# Redesigning a nanobody against an enamine/imine deaminase

The target is an enamine/imine deaminase from Rhodobacterales, or possibly one domain of it. Its site is a largely helical surface where charged side chains lie beside a patch rich in alanine.

Target sequence: MKKIETREAALPLGHYSQAIVSGDLVFVSGVLPIEPGAELDSSRSFKEQAECVLRNAAAILKEAGANLSNVVKATVYVTNIENWKDFDQAYAAAFGEHKPARAVAPVPNLHHGFDVEMELIASVSGN

Starting nanobody (VHH): QVQLVESGGGLVQPGRSLRLSCAASGYSISKFYMAWYRQAPGKQRELVASIGIFGSTRYADSVKGRFTISRDNGKNTVYLQMNSLKPEDTAVYYCNVLFSDYWGQGTQVTVSS

Predicted structure:
Amino acid sequence: MKKIETREAALPLGHYSQAIVSGDLVFVSGVLPIEPGAELDSSRSFKEQAECVLRNAAAILKEAGANLSNVVKATVYVTNIENWKDFDQAYAAAFGEHKPARAVAPVPNLHHGFDVEMELIASVSGN
Amino acid sequence: QVQLVESGGGLVQPGRSLRLSCAASGYSISKFYMAWYRQAPGKQRELVASIGIFGSTRYADSVKGRFTISRDNGKNTVYLQMNSLKPEDTAVYYCNVLFSDYWGQGTQVTVSS
């Protein structure tokens, strides 16, 4: 079991790792739209938050020896389901032709007042 | 097939400007995150600037305030305006579809007295 940590994504603010590698699987913790090294800022637009989540996720995957094309499952939490289309657009631009298994679910609130959070499972066995 | 072709590199004196272009073919850049990377001899390739599908831009700290990334979706082209060039900016500059393996062949920028 390998714990993943990179300064290229937001460092953990609690009792968790950015990701855990177990065998060929990479388990990425819920990624919030926190700029690495910056103060928490939940006032940014949903579009900016979605792009931030994707950048953080990609950085964490890279440290684990993976990338977005290795993602097998994405679970996405949004505080307003009306943002589904904007999230899907940002997500598709990042994943390109790769289409992981995905769920997008509304939740009442996310930590620190953010509007989106994403967790991932990736597989490096195809690398 | 996706192709990215960089141009506009060259030899310039410190303090001068260059504008790099990246012409894309085989797909529309409007639907993708686009980026410029650079690689100096003996160093790892590093992200210089990126531009999102909603128009947001990001820059490496070393170039912030001096470089500007932009795109023209009608010409399917991404630009990097490089002002106040320094010897430390000397590198091969690559256009890239961010989060992918699609890369241009690069254009050399040399900043020297």
């Amino acid at each position: 079991m390998k714990k993943i940590e990179t300064r290229e994504a937001a460092l953990p603010l609690g009792h968790y790792s950015q990701a855990i590698v177990s065998g060929d699987l990479v388990f990425v913790s819920g990624v919030l739209p926190i700029e690495p090294g910056a103060e928490l800022d939940s006032s940014r637009s949903f579009k900016e938050q979605a792009e931030c989540v994707l950048r953080n996720a990609a950085a964490i995957l890279k440290e684990a020896g993976a990338n977005l094309s290795n993602v097998v499952k994405a679970t996405v939490y949004v505080t307003n389901i009306e943002n589904w289309k904007d999230f899907d657009q940002a997500y598709a631009a990042a994943f390109g032709e790769h289409k992981p298994a995905r769920a997008v679910a509304p939740v009442p609130n996310l930590h620190h007042g953010f509007d989106v959070e994403m967790e991932l499972i990736a597989s490096v066995s195809g690398n | 097939q996706v192709q990215l072709v960089e141009s506009g590199g060259g030899l310039v004196q410190p303090g001068r400007s260059l504008r790099l272009s990246c012409a894309a073919s085989g797909y529309s850049i409007s639907k993708f995150y686009m980026a410029w990377y650079r690689q100096a001899p003996g160093k790892q390739r590093e992200l210089v600037a990126s531009i999102g599908i909603f128009g947001s831009t990001r820059y490496a700290d070393s170039v912030k305030g001096r470089f500007t990334i932009s795109r023209d979706n009608g010409k399917n082209t991404v630009y990097l305006q490089m002002n106040s060039l320094k010897p430390e900016d000397t590198a091969v500059y690559y256009c890239n579809v961010l989060f992918s393996d699609y890369w241009g062949q690069g254009t050399q920028v040399t900043v020297s007295s």

Numbering runs sequentially along each chain and follows no antibody scheme. On the target, one helical stretch carries K47, E51 and R55, another carries Q89, A90, A93 and A94, and a loop supplies E35.

All structures and binding effects here are computed rather than measured, and may be mistaken. Each candidate is made from, and compared with, the best design so far, called the incumbent.

## Candidate 1: F54K

The binder's F54, in CDR2, rests against target K47, E51, Q89 and A90. Replacing it with lysine is predicted to be very harmful. The nanobody can no longer be placed reliably, perhaps because a broad ring gives way to a flexible positive charge near target K47.

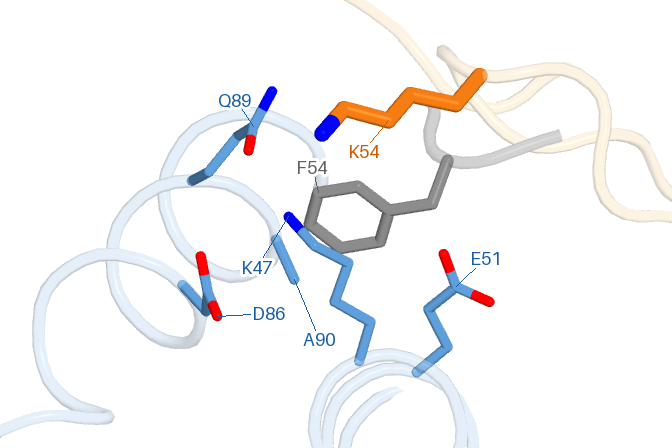
F54K with target K47, E51, Q89 and A90, showing the old side chain in gray, the new in orange and target residues in blue. These views use one predicted model apiece and draw its polar contacts as dashes; the discussion ignores those that don't recur across predictions.

## Candidate 2: I53L

Leucine replaces the binder's I53, a CDR2 residue that touches target Q89 and A93. The mutation is expected to hurt. Leucine reaches the same residues and adds a backbone hydrogen bond to target E51, so the contacts do not explain the loss.

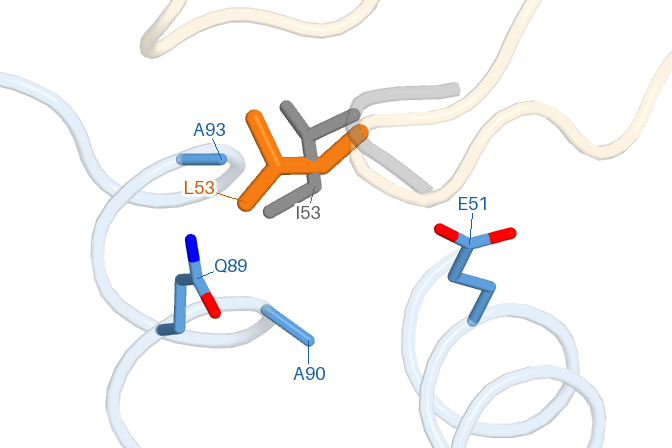
I53L beside target E51, Q89, A90 and A93.

## Candidate 3: Y33H and F54W

The binder's Y33, in CDR1, lies against target E51, A93 and A94 and hydrogen-bonds to the backbone of A90. It becomes histidine, while binder F54, against target K47, E51, Q89 and A90, becomes tryptophan. Together they are predicted to improve binding, and both enter the incumbent.

Histidine keeps the tyrosine's contacts and also packs against target A90, while tryptophan extends to D86. Binder F32 and F99 pick up target A93 and L54, respectively. Fuller packing may explain the gain, but neither mutation can be credited alone.

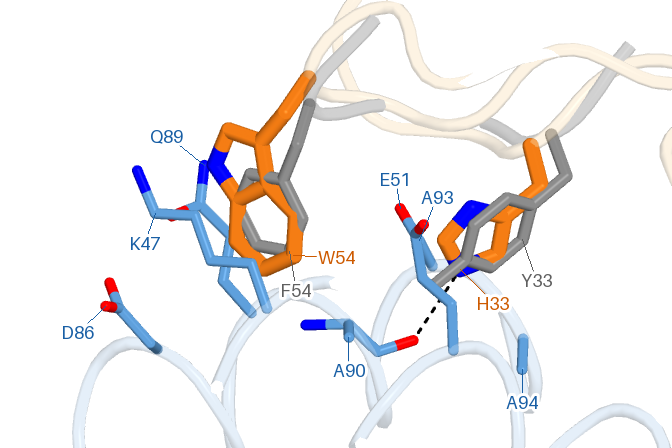
Y33H and F54W among target K47, E51, D86, A90, A93 and A94.

## Candidate 4: H33G

Glycine removes the ring of binder H33, which covers target E51, A90, A93 and A94. The change is predicted to be harmless but no improvement, so H33 stays. Glycine only grazes target A93, while binder I53 gains a backbone hydrogen bond to E51. Either that bond compensates or the ring contributes less than its contacts suggest.

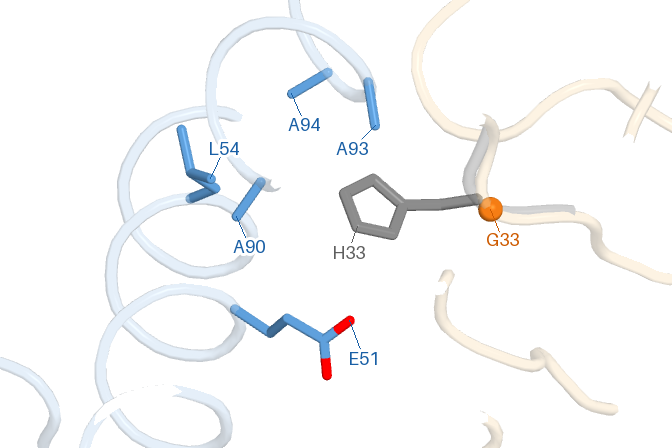
H33G opposite target E51, A90, A93 and A94.

## Candidate 5: G52D

The binder's G52, in CDR2, just brushes target E51. Aspartate here is predicted to impair binding severely. It finds no lasting partner, binder W54 loses its packing with target E51 and Q89, and binder S56 loses its hydrogen bond to E51. Disturbance of the loop, perhaps aggravated by neighboring negative charges, is a plausible cause.

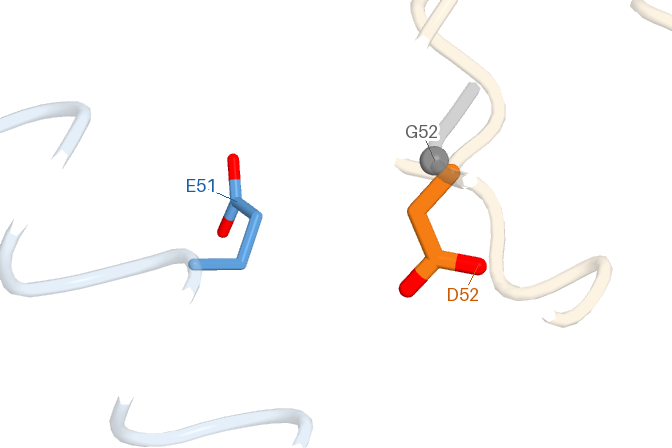
G52D next to target E51.

## Candidate 6: W54I

Isoleucine replaces binder W54, which spans target K47, E51, D86, Q89 and A90. This is expected to hurt greatly, and no dependable binding arrangement emerges. Taken with F54K, the result suggests that this position needs a flat aromatic face, and that hydrophobicity alone is insufficient.

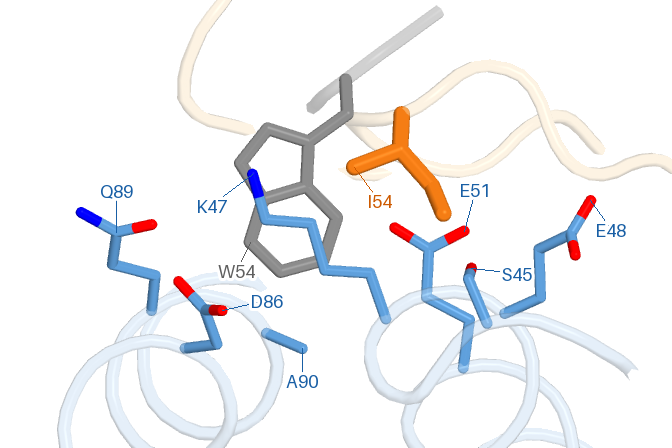
W54I amid target K47, E51, D86, Q89 and A90.

## Candidate 7: R58E

The binder's R58, in CDR2, forms a salt bridge with target E35 while lying against the like-charged R55. Reversing its charge with glutamate is predicted to be harmful.

Glutamate pairs with target R55, and binder I53, W54 and S56 gain backbone hydrogen bonds to E51. However, the E35 bridge disappears, along with packing on target A93 by binder F32 and on L54 by binder F99. The losses apparently outweigh the gains.

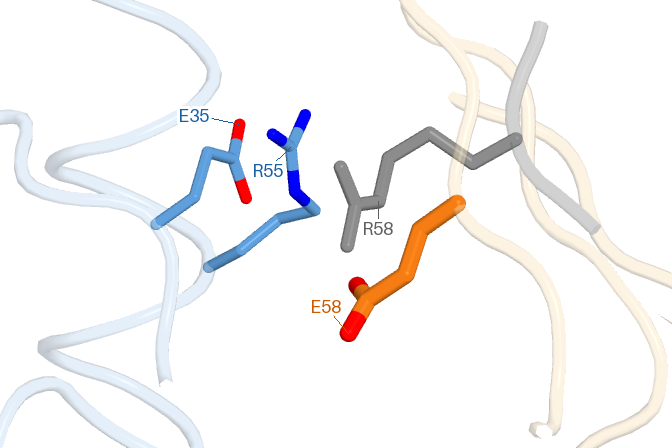
R58E with target E35 and R55.

## Candidate 8: I53P and R58K

Proline replaces binder I53, which touches target Q89 and A93, and lysine replaces binder R58, the partner of target E35 and R55. The pair is predicted to be very harmful, leaving no credible placement. Proline may distort CDR2 and lysine may lack arginine's reach, but their effects cannot be separated.

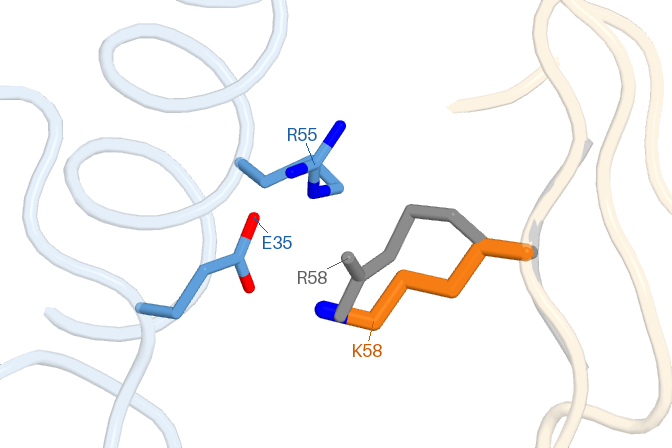
R58K near target E35 and R55, with the variant laid onto the earlier design's pose.

## Candidate 9: S50N

The binder's S50, in CDR2, has no lasting contact with the target. Mutation to asparagine is expected to help, and this candidate becomes the incumbent.

The longer amide side chain packs against target R55 and hydrogen-bonds to it. Backbone hydrogen bonds also appear from binder I53 and W54 to target E51, and from binder S56 to R55, although binder F32 and F99 lose their packing with A93 and L54. The benefit probably comes from a fuller polar network around the two charged target residues.

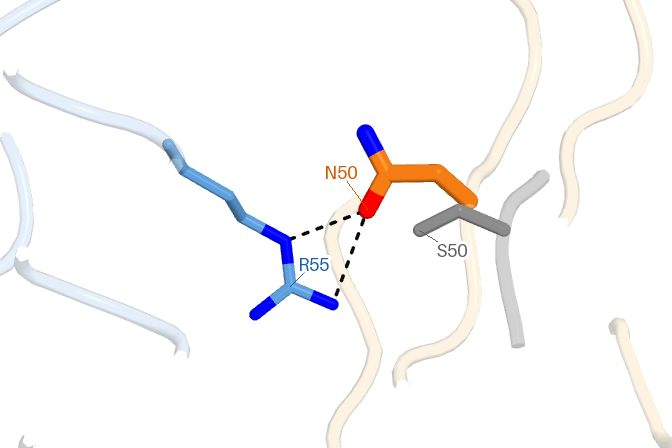
S50N beside target R55.

## Candidate 10: G52Y

Tyrosine replaces binder G52, now in light contact with target E51 and R55. The mutation is predicted to impair binding. Tyrosine lies against E51 and hydrogen-bonds to R55, but binder H33 loses E51 and binder N50 loses R55. The new contacts seem to displace more useful ones.

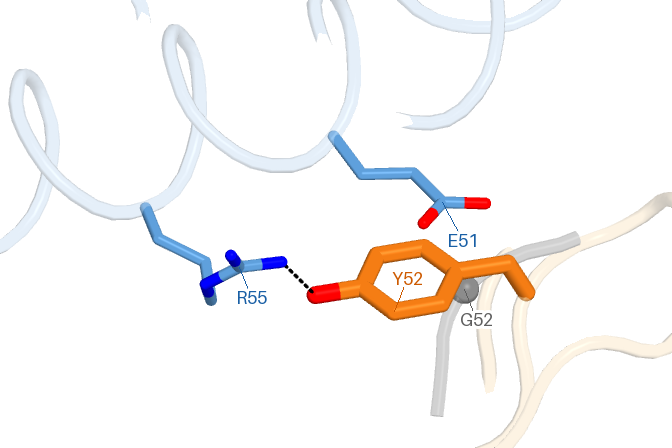
G52Y with target E51 and R55.

## Candidate 11: Y27F and R58T

Binder Y27, in CDR1, has no steady target partner and becomes phenylalanine. Binder R58, which now bridges to target E35, touches P36 and R55 and hydrogen-bonds to N56, becomes threonine. The combination is expected to hurt.

F27 remains unengaged, threonine scarcely reaches target R55, and binder N50 lets go of R55. Shortening residue 58 is the likelier cause, though it is not isolated.

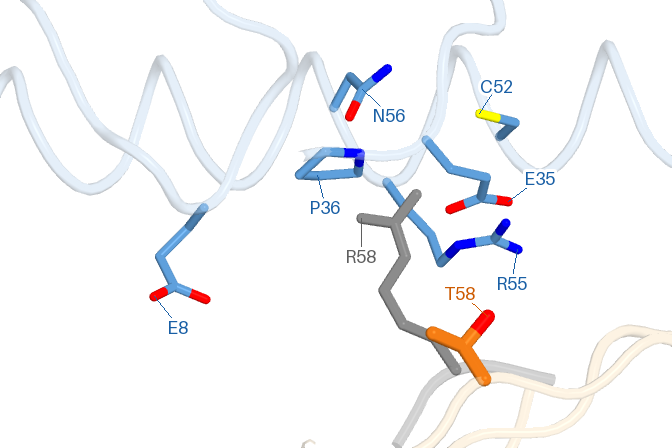
R58T near target E35, P36, R55 and N56.

## Candidate 12: F32P

The binder's F32, in CDR1, only skims target A93. Proline in its place is predicted to be very harmful. It makes no steady contact, and although binder H33 gains a hydrogen bond to target E51, binder N50 loses R55 and W54 loses its backbone bond to E51. Proline's constrained backbone may reshape CDR1 and unsettle the neighboring CDR2.

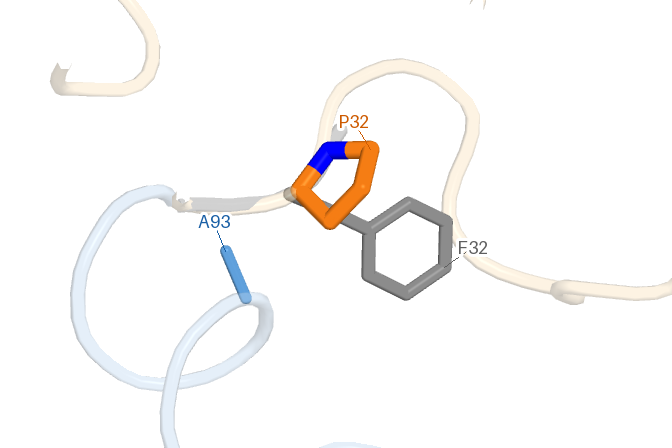
F32P opposite target A93.

## Candidate 13: R58Q

Glutamine removes the charge of binder R58, which engages target E35, P36, R55 and N56. This is predicted to impair binding. Of those contacts only packing against R55 survives, and binder N50 again loses its hold on R55. Arginine's length and charge probably both help it reach target E35.

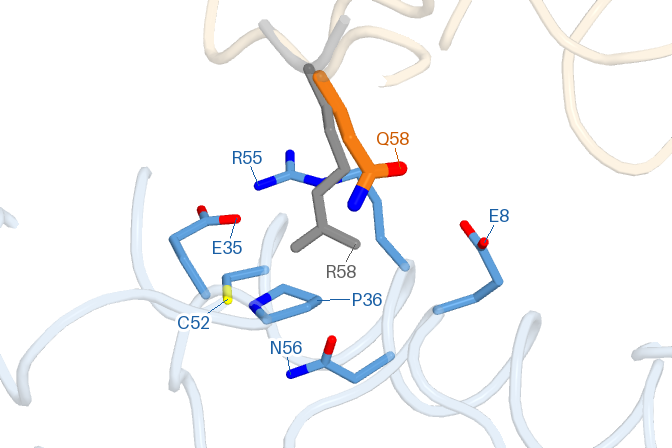
R58Q with target E35, P36, R55 and N56.

## Candidate 14: H33K and F99W

Lysine replaces binder H33, over target E51, A90, A93 and A94. Tryptophan replaces binder F99, a CDR3 residue touching target R55, A58, L68 and A94. Together they are expected to hurt badly, and the complex cannot be modelled with confidence. A charge on the alanine patch or an oversized ring could be responsible, or both.

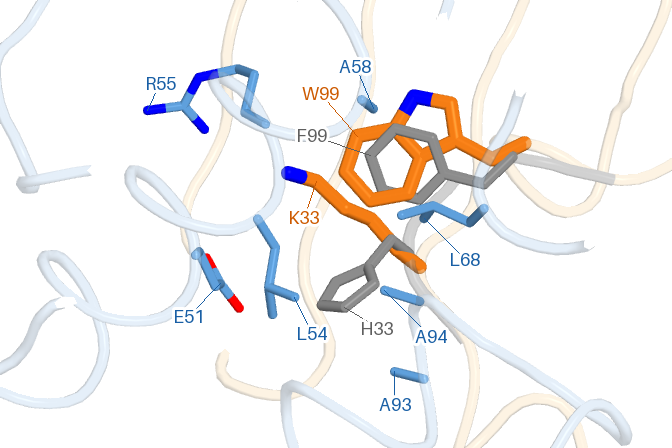
H33K and F99W among target E51, R55, A58, L68, A93 and A94.

## Candidate 15: G52N

Asparagine takes the place of binder G52, which brushes target E51 and R55. It is predicted to impair binding severely. Asparagine hydrogen-bonds to E51, but the nanobody shifts, separating its H33 from E51 and its N50 from R55. Since the larger tyrosine costs less, size alone is no explanation, but every side chain tried here seems to disrupt its neighbors.

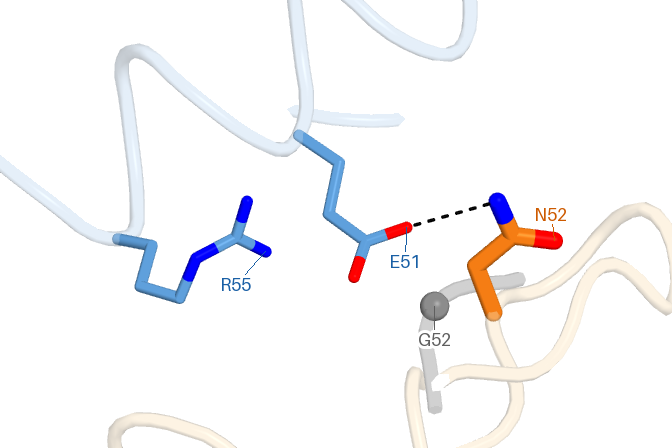
G52N beside target E51 and R55.

## Candidate 16: G52Y and S56L

Tyrosine again replaces the lightly touching binder G52. Leucine replaces binder S56, a CDR2 residue that hydrogen-bonds to target E51 and R55 through both side chain and backbone. The pair is predicted to be very harmful.

Tyrosine behaves as in candidate 10, while leucine merely grazes target E48 and E51. Because G52Y alone costs less, the extra damage points to S56L, probably through the lost hydrogen bonds.

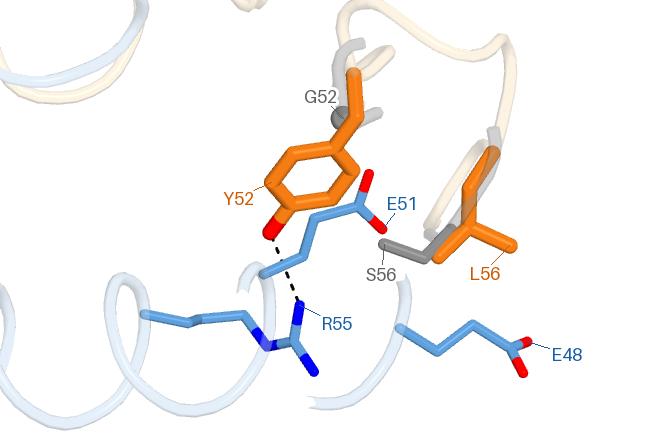
G52Y and S56L with target E48, E51 and R55.

## Candidate 17: H33V and W54T

Valine replaces binder H33, over target E51 and the alanine patch, and threonine replaces binder W54, against target K47, E51, D86, Q89 and A90. These mutations are expected to hurt greatly, and no reliable placement results. Since position 33 tolerates glycine in an earlier incumbent, losing the ring at 54 is the likelier, though unproven, cause.

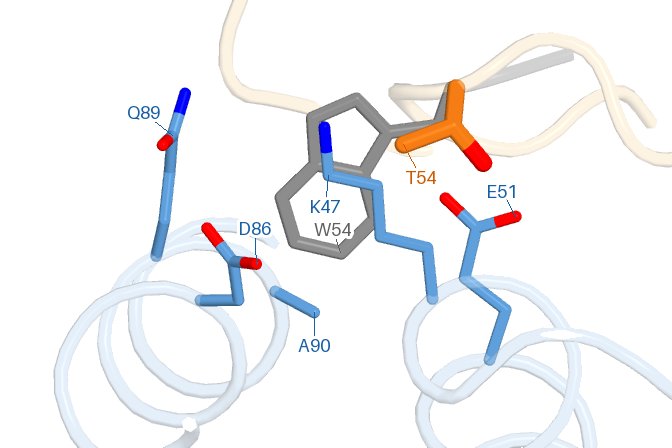
W54T near target K47, E51, D86, Q89 and A90, with the variant laid onto the earlier design's pose.

## Candidate 18: W54F

Binder W54 lies against target K47, E51, D86, Q89 and A90, with a backbone hydrogen bond to E51. Restoring the original phenylalanine is predicted to be helpful, and the mutation is kept.

Phenylalanine retains all these contacts except Q89, so contacts alone do not explain the gain. The smaller ring may sit more comfortably alongside binder H33 and N50. A mutation accepted as half of a pair is thus worth retesting alone.

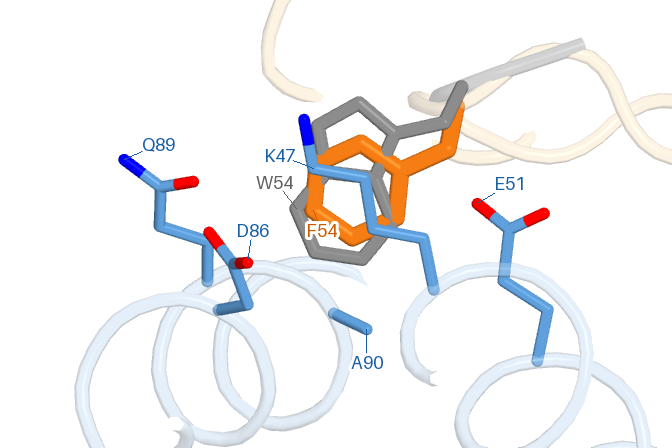
W54F amid target K47, E51, D86, Q89 and A90.

## What this target wants from a binder

Candidate 18 is the best design overall. It differs from the start only by Y33H and S50N, yet is predicted to bind far better, with a confidently modelled interface.

Final sequence: QVQLVESGGGLVQPGRSLRLSCAASGYSISKFHMAWYRQAPGKQRELVANIGIFGSTRYADSVKGRFTISRDNGKNTVYLQMNSLKPEDTAVYYCNVLFSDYWGQGTQVTVSS

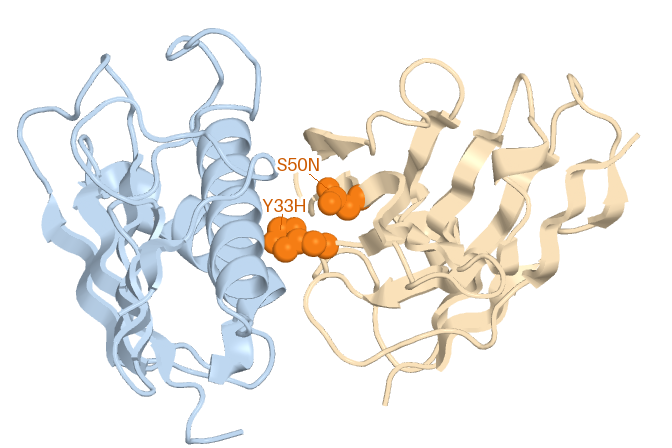
The final complex, with the target in pale blue, the binder in pale orange and the side chains changed by Y33H and S50N as orange spheres.

The predictions favor a CDR2 that surrounds target E51 and R55 with hydrogen bonds, using asparagine at binder position 50, serine at 56 and the backbone of 53 and 54. They favor an aromatic ring at 54, preferably phenylalanine, isoleucine over leucine at 53, and arginine at 58 to reach target E35. Binder H33 and F99 cover the alanine-rich surface, although the need for a ring at 33 is doubtful and F99 is never varied alone.

The predictions argue against adding a side chain at binder position 52, placing proline at 32, removing the ring at 54, or neutralizing or reversing the charge at 58. On this surface, a new contact is expected to be a poor trade if it disrupts the network around target E51 and R55.